How does a small helical protein hold on to a surface where oily side chains lie among charged and polar ones? It has to cover the hydrophobic groups without stranding their polar neighbors away from water and hydrogen-bond partners. That is the problem posed by this mostly helical site on an Hpt domain-containing protein from Pinisolibacter.

Target sequence: MNMIGVERTSGNGSDATTGFAAVGREPAPIDLIHLARQTFGSSDLERDVLTLFVQQGAGLARRIAEAANATERGEIAHRLKGSAFAVGAVRVGRLAQALESATATVEIRGLTTDLAQAVDEVERFVASLLAPAA

Starting minibinder, 72 residues: DEEKIKEFFKKRGLPPDYADLFVELYKEYKDSGLDPRESLEEFFEKRGLSPDNPELFNVFKRAFPMFIIRFA

Predicted starting complex, target first:
Amino acid sequence: MNMIGVERTSGNGSDATTGFAAVGREPAPIDLIHLARQTFGSSDLERDVLTLFVQQGAGLARRIAEAANATERGEIAHRLKGSAFAVGAVRVGRLAQALESATATVEIRGLTTDLAQAVDEVERFVASLLAPAA
Amino acid sequence: DEEKIKEFFKKRGLPPDYADLFVELYKEYKDSGLDPRESLEEFFEKRGLSPDNPELFNVFKRAFPMFIIRFA
């Protein structure tokens, strides 16, 4: 599935690709309105917080999946939850929140799989946002 | 953590009394329940942190989100 282009279009095409394959995807991996409020509208600060979050997110998700016990998993999940909600990565934050209190083995495996996927989606989204303009 | 905040400020050459204020404000932030919809903009305004005090505001508007991400 292709992401919708981010061109600032000046296109003269009046046809908005009606009937094009639905891109009814869930909300973007980062709530950019929330992020702007967290960073007081500073584009440089937005870039810095997203970069920092992405640098640590996959590692935290892996440490959650590898945690030796519920206490260790809960502590790491609590940290990921806080940082994820702070940048607007709501799905990552909700999955980390669920992992903070999960006790059932099957539930934990499902949540850690979903968490890894959610973090990967954020990483790809942020890489696209911060890529040099073509 | 108070120790992490003070070290964070010292490494950046920021005033020590700003670090003490940051510690107090961060404790209030954590105690507010971490509502995912409440923004730092709103949190700061409720506590008098605004562009009207630009030196303190400019330091905290950058330090607070970066610290949260790094050490949440």

All structures and effects on binding here come from computation, not experiment. Mutations are always in the binder, and each mutant is made from and compared with the baseline, the best design so far.

## Position 41

What happens when Glu41, in binder helix 3, is changed to Leu?

Result: The mutation is predicted to destabilize the complex greatly. Glu41 lies against target Arg37 and Phe40, and its backbone hydrogen-bonds to that of Arg37. Leucine might seem a natural neighbor for an aromatic ring, but the model finds no reliable placement for this mutant, leaving the cause unclear.

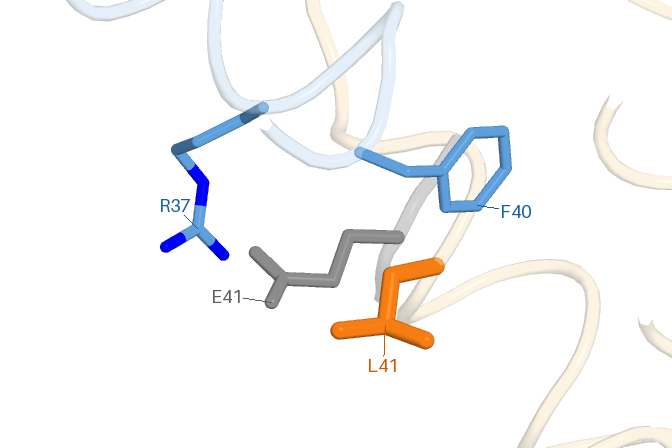
Glu41 to Leu, with the old side chain in gray, the new one in orange, and target Arg37 and Phe40 in blue. Here and below, any dashes link polar atoms that lie close in one sampled model; the description keeps to bonds found in a majority of the models.

## Positions 41, 57 and 66

How do Glu41 to Gln, Phe57 to Tyr and Met66 to Ile fare together?

Result: This mutant is a poorer predicted binder. Gln41 and Tyr57 keep contact with target Phe40, but position 41 lets go of target Arg37. In helix 4, Met66 touches target Leu45, Asp48 and Val49, whereas the branched Ile66 touches Leu45 and Leu52. Either shift could be costly, despite a new hydrogen bond from the backbone of binder Pro36 to target His34.

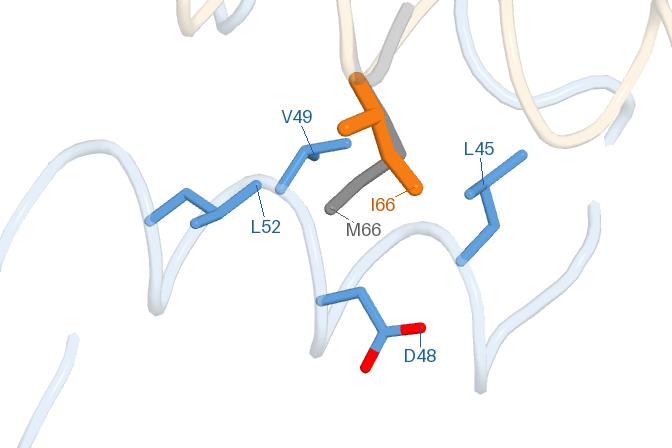
Met66 to Ile, beside target Leu45, Asp48, Val49 and Leu52.

## Positions 44, 62 and 70

What follows from Phe44 to Asp, Arg62 to Gln and Arg70 to Tyr?

Result: The mutant is far less likely to bind, by the model, and has no dependable bound structure. In the baseline, Phe44 meets target Phe40, Arg62 forms a salt bridge with target Asp48, and the Arg70 backbone hydrogen-bonds to target Arg79. Putting a carboxylate beside a ring and removing a charge pair are both plausible costs, though neither is tested alone.

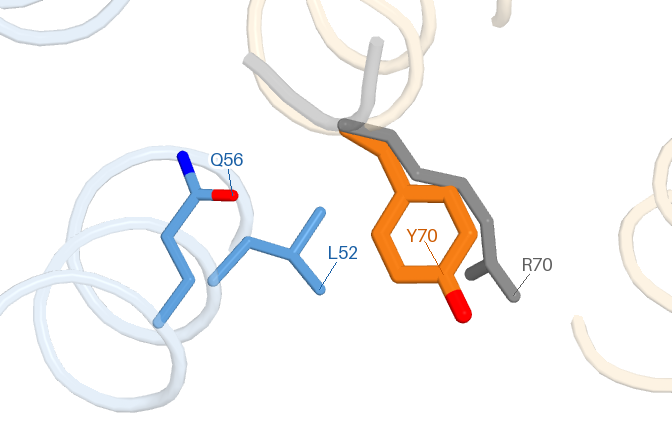
Arg70 to Tyr, with target Leu52 and Gln56.

## Positions 38, 40 and 41

How does helix 3 respond to Glu38 to Asp, Leu40 to Val and Glu41 to Lys?

Result: The set is predicted to be strongly deleterious, with no clear way of docking. Binder Glu38 only grazes the target, but Leu40 rests on target Gln38 and Phe40, and a shorter valine may not reach them. Lys41 also brings positive charge near target Arg37, another possible contributor.

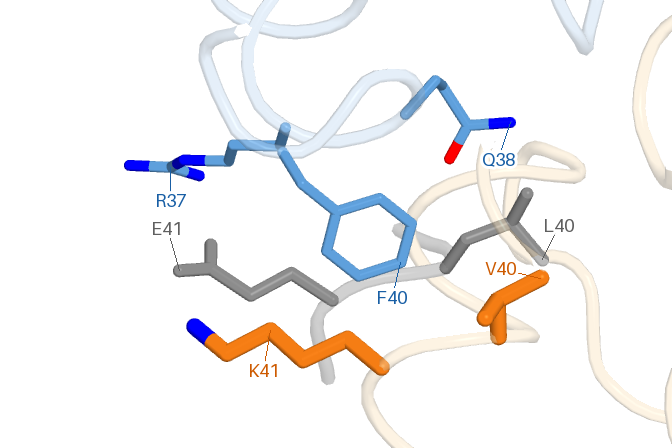
Leu40 to Val and Glu41 to Lys, overlaid on the baseline's pose, with target Arg37, Gln38 and Phe40.

## Position 65

What does Pro65 to Met do in helix 4?

Result: It gives a much poorer predicted binder. Pro65 sits against target Leu45, and with methionine there the binder's position becomes uncertain. Methionine is hydrophobic and usually suits a helix better than proline, so the contacts do not explain the loss.

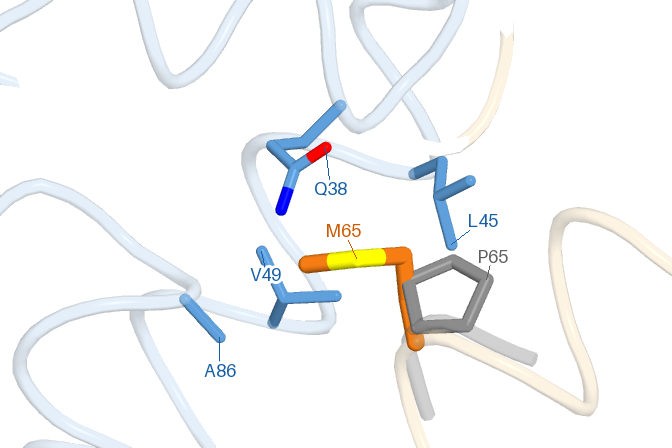
Pro65 to Met, among target Gln38, Leu45, Val49 and Ala86.

## Positions 36, 41 and 72

What is the effect of combining Pro36 to Val, Glu41 to Met and Ala72 to Ser?

Result: Together they are predicted to destabilize the complex severely. In the baseline, Pro36 touches target Phe85, Glu41 touches target Arg37 and Phe40, and the terminal Ala72 lies on target Gly82 and Ser83. No trustworthy arrangement emerges for the mutant, and the blame cannot be divided.

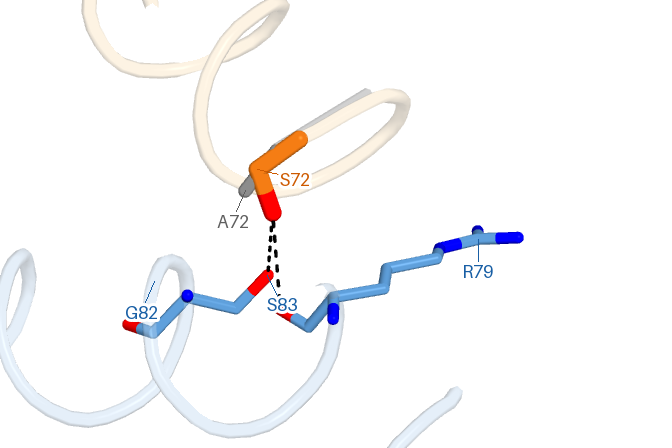
Ala72 to Ser, near target Arg79, Gly82 and Ser83.

## Position 69

How does the design take Ile69 to Thr?

Result: Binding becomes far less likely, by the model, which no longer settles on a bound position. Ile69 reaches from helix 4 toward target Val49, Leu52, Phe53, Ser83 and Val87. Threonine would bring a hydroxyl into this largely hydrophobic pocket, probably shedding its water for too little in return.

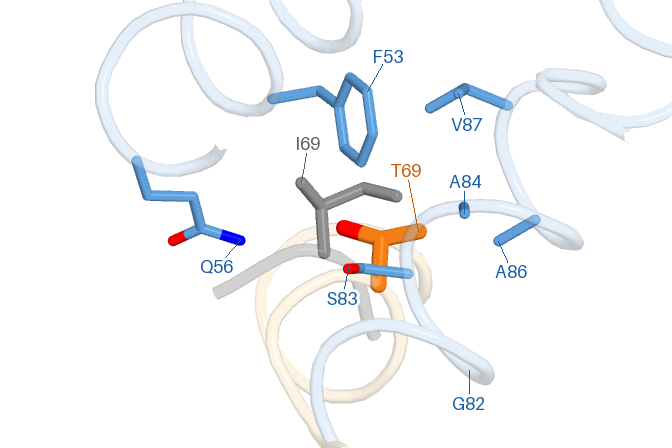
Ile69 to Thr, overlaid on the baseline's pose, with target Phe53, Gln56, Ser83, Ala86 and Val87.

## Position 41 again

What if the mutation is Glu41 to Phe?

Result: It is predicted to be deleterious. Phe41 still meets target Phe40 but loses both the packing and the backbone hydrogen bond with target Arg37. That arginine forms a salt bridge with binder Glu42 instead, which apparently does not compensate.

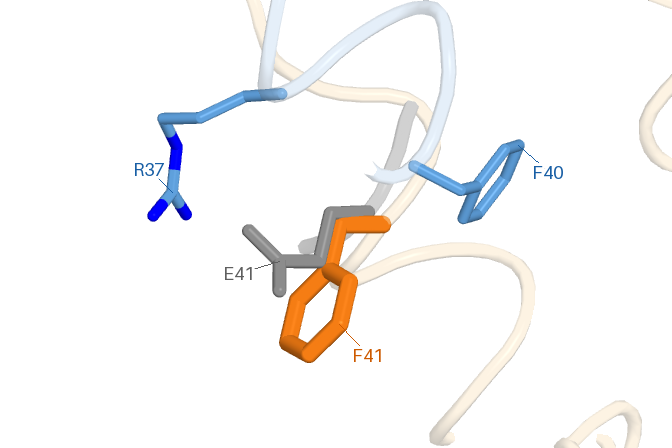
Glu41 to Phe, beside target Arg37 and Phe40.

## Position 72

What comes of Ala72 to Gly, at the binder's C-terminus?

Result: The change is predicted to stabilize the complex, and it enters the baseline. Where alanine rests on target Gly82 and Ser83, glycine only brushes them and Arg79. Nearby, however, the backbone of binder Ile68 gains a hydrogen bond to target Ser83, and Ile69 gains contact with target Ala86. Removing the methyl group may let the end of helix 4 seat more closely.

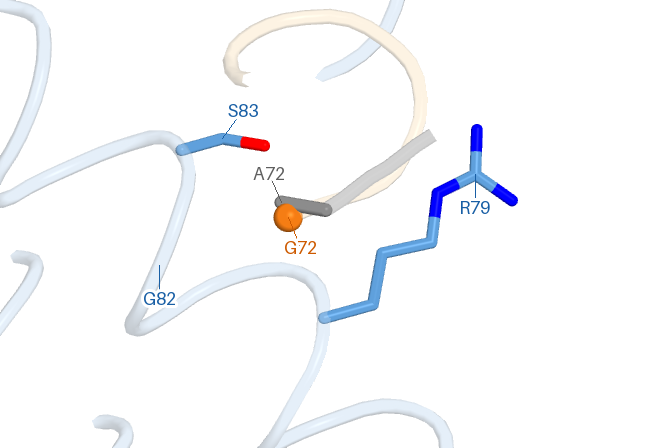
Ala72 to Gly, near target Arg79, Gly82 and Ser83.

## Positions 40, 44 and 57

How does the new baseline respond to Leu40 to Ile, Phe44 to Met and Phe57 to Ile?

Result: The mutant is a far poorer predicted binder and cannot be placed with confidence. The original side chains all gather around target Phe40, and Leu40 also engages target Gln38. Since the replacements are all hydrophobic, shape or aromatic character probably matters, either to the interface or to the binder's own fold.

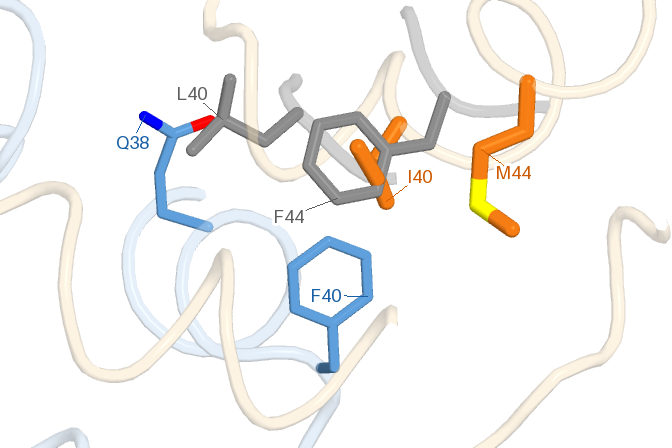
Leu40 to Ile and Phe44 to Met, overlaid on the baseline's pose, with target Gln38 and Phe40.

## Position 69 again

What happens with Ile69 to Val?

Result: This mutation is predicted to be beneficial and is carried forward with Gly72. Val69 keeps contact with target Val49, Leu52, Phe53 and Val87, along with backbone hydrogen bonds to Gln56 and Ser83, but no longer presses on Ser83 and Ala86. The smaller group may fit more comfortably. Valine and threonine have nearly the same shape, which suggests that polarity is threonine's problem, although the two are tested on different baselines.

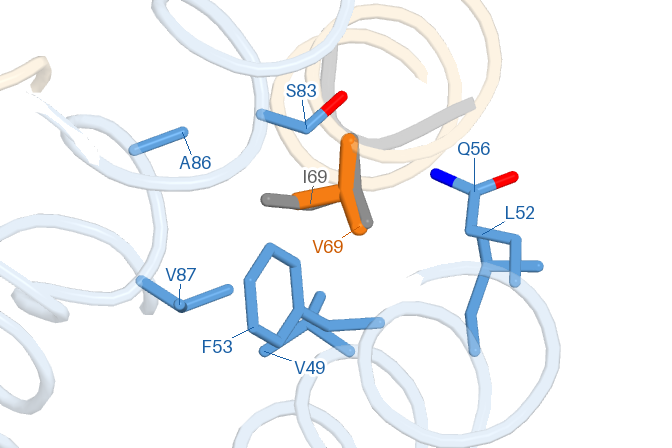
Ile69 to Val, among target Val49, Leu52, Phe53, Gln56, Ser83, Ala86 and Val87.

## Positions 35, 39 and 65

What do Asp35 to Thr, Ser39 to Ala and Pro65 to Met do together?

Result: The mutant is more likely to bind, by the model, and all three mutations join the baseline. In the loop before helix 3, Thr35 hydrogen-bonds to target Gln38, where Asp35 has no lasting contact. Ala39 gives up serine's contact with target Arg37. Met65 packs against target Gln38, Leu45, Val49 and Ala86, a surface that proline by now only skims.

Helix 3 also changes its hold. Binder Pro36 meets target Gln38, and binder Arg37 gains hydrogen bonds with target Gln38 and the backbone of target Arg37. Meanwhile Leu40 releases target Gln38, and Phe44 leaves target Phe40. Because Met65 alone is predicted to be strongly deleterious in the starting design, its value seems to depend on its companions or on the earlier mutations, and no single change can take the credit.

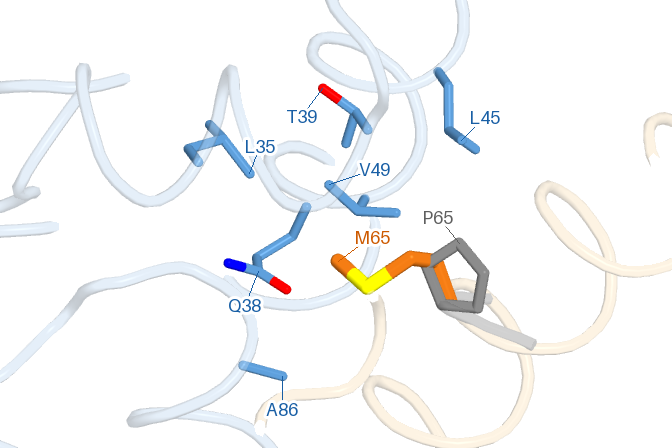
Pro65 to Met, with target Leu35, Gln38, Thr39, Leu45, Val49 and Ala86.

## Position 70

How does Arg70 to Lys fare?

Result: It is predicted to be neutral, and Arg70 stays. Lysine keeps the backbone hydrogen bond to target Arg79 and adds one to Gln56, while losing arginine's contact with target Leu52. The gain and loss may roughly cancel.

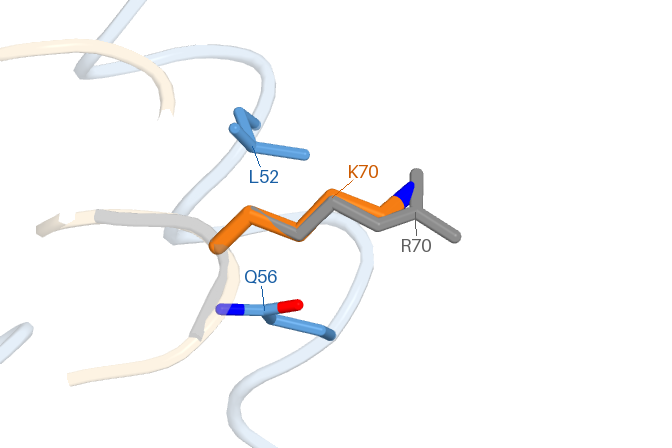
Arg70 to Lys, with target Leu52 and Gln56.

## Position 66

What is the effect of Met66 to Leu?

Result: The mutant is about as likely to bind, by the model, so the baseline keeps Met66. Both side chains lie against target Leu45, Asp48 and Val49. Leucine thus seems to cover this patch equally well, whereas isoleucine, in the earlier triple mutant, shifts toward target Leu52.

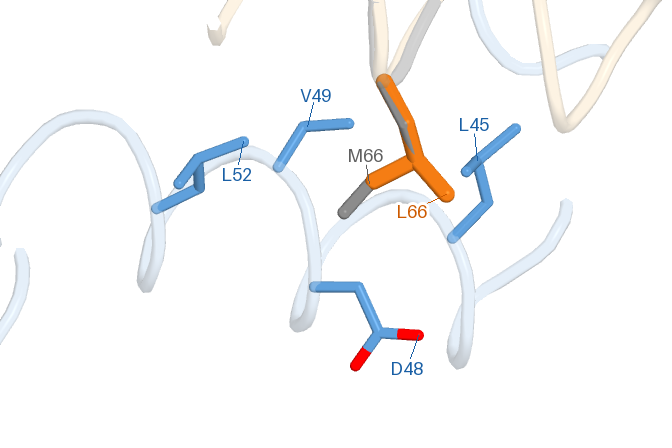
Met66 to Leu, beside target Leu45, Asp48, Val49 and Leu52.

## Position 71

What does Phe71 to His do at the end of helix 4?

Result: Predicted binding is essentially unchanged, and Phe71 remains. Phenylalanine makes only glancing contact with target Arg79 and Ser83, and histidine with Arg79 alone. A more polar ring appears acceptable at this edge of the interface.

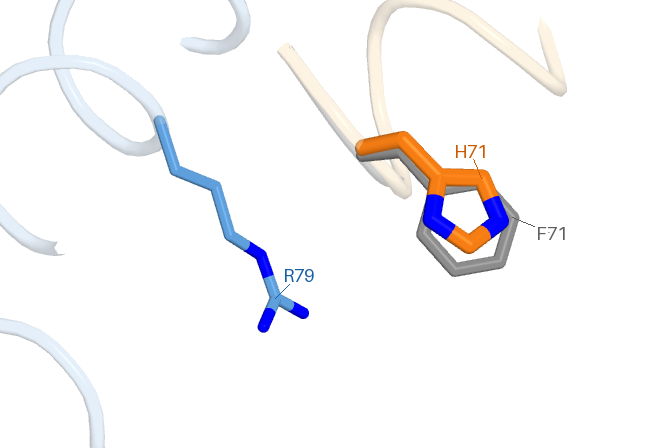
Phe71 to His, near target Arg79.

## Position 71 again

And what of Phe71 to Leu?

Result: This is a poorer predicted binder and is set aside. Like histidine, leucine grazes target Arg79 and loses the light contact with Ser83, so the contacts do not explain the difference. A flat ring may support this end of the binder in a way that leucine cannot.

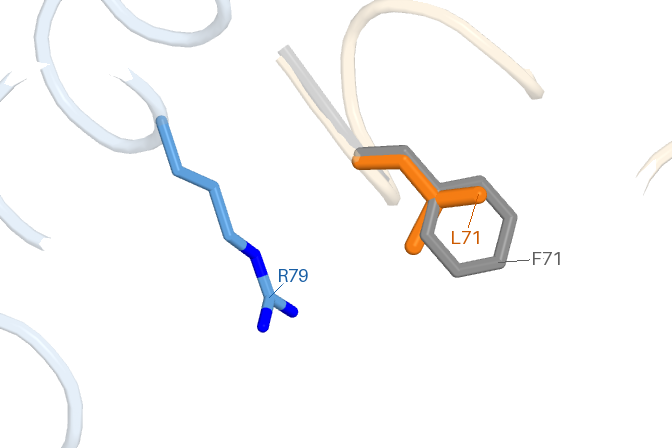
Phe71 to Leu, near target Arg79.

## Position 41 on the current baseline

What happens when Glu41 to Leu is made in the present design?

Result: The mutation is predicted to be neutral, and Glu41 is retained. Either residue touches target Phe40, while binder Arg37 gains packing with target Arg37 and binder Pro36 loses it with target Gln38. In this baseline, Glu41 no longer has its backbone hydrogen bond to target Arg37, which may be why a mutation so costly at the start is now tolerated.

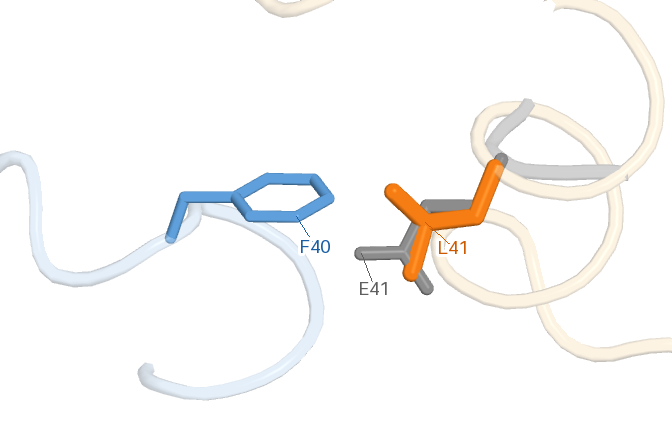
Glu41 to Leu, beside target Phe40.

## What the predictions favor

The best design carries Asp35 to Thr, Ser39 to Ala, Pro65 to Met, Ile69 to Val and Ala72 to Gly. It is a far better predicted binder than the starting design, and its interface is modelled with confidence.

Final sequence: DEEKIKEFFKKRGLPPDYADLFVELYKEYKDSGLTPREALEEFFEKRGLSPDNPELFNVFKRAFMMFIVRFG

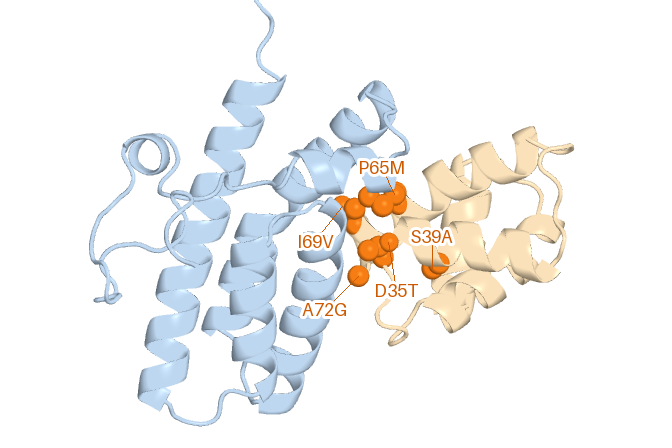
The final complex, with the target in pale blue, the binder in pale orange, and side chains that differ from the start as orange spheres.

The predictions favor a hydrophobic face on helix 4. Position 69 suits a compact nonpolar side chain, best of those tried valine, against target Val49, Leu52, Phe53 and Val87. Methionine or leucine at 66 covers target Leu45 and Val49, as does Met65, which is favored only in the company of other mutations. Arg62 pairs with target Asp48 at the margin. A ring at 71 and glycine at 72 suit the end of the helix, where the binder's backbone hydrogen-bonds to target Gln56, Arg79 and Ser83.

Across the site, binder Thr35 and Arg37 supply hydrogen bonds around target Gln38, while binder Arg37, Leu40, Glu41, Phe57 and Lys61 surround target Phe40. The predictions argue against a hydroxyl at 69, leucine at 71, reshaping the hydrophobic group around target Phe40 all at once, and replacing Glu41 while it holds target Arg37. They also favor retesting a rejected mutation once the interface around it has changed.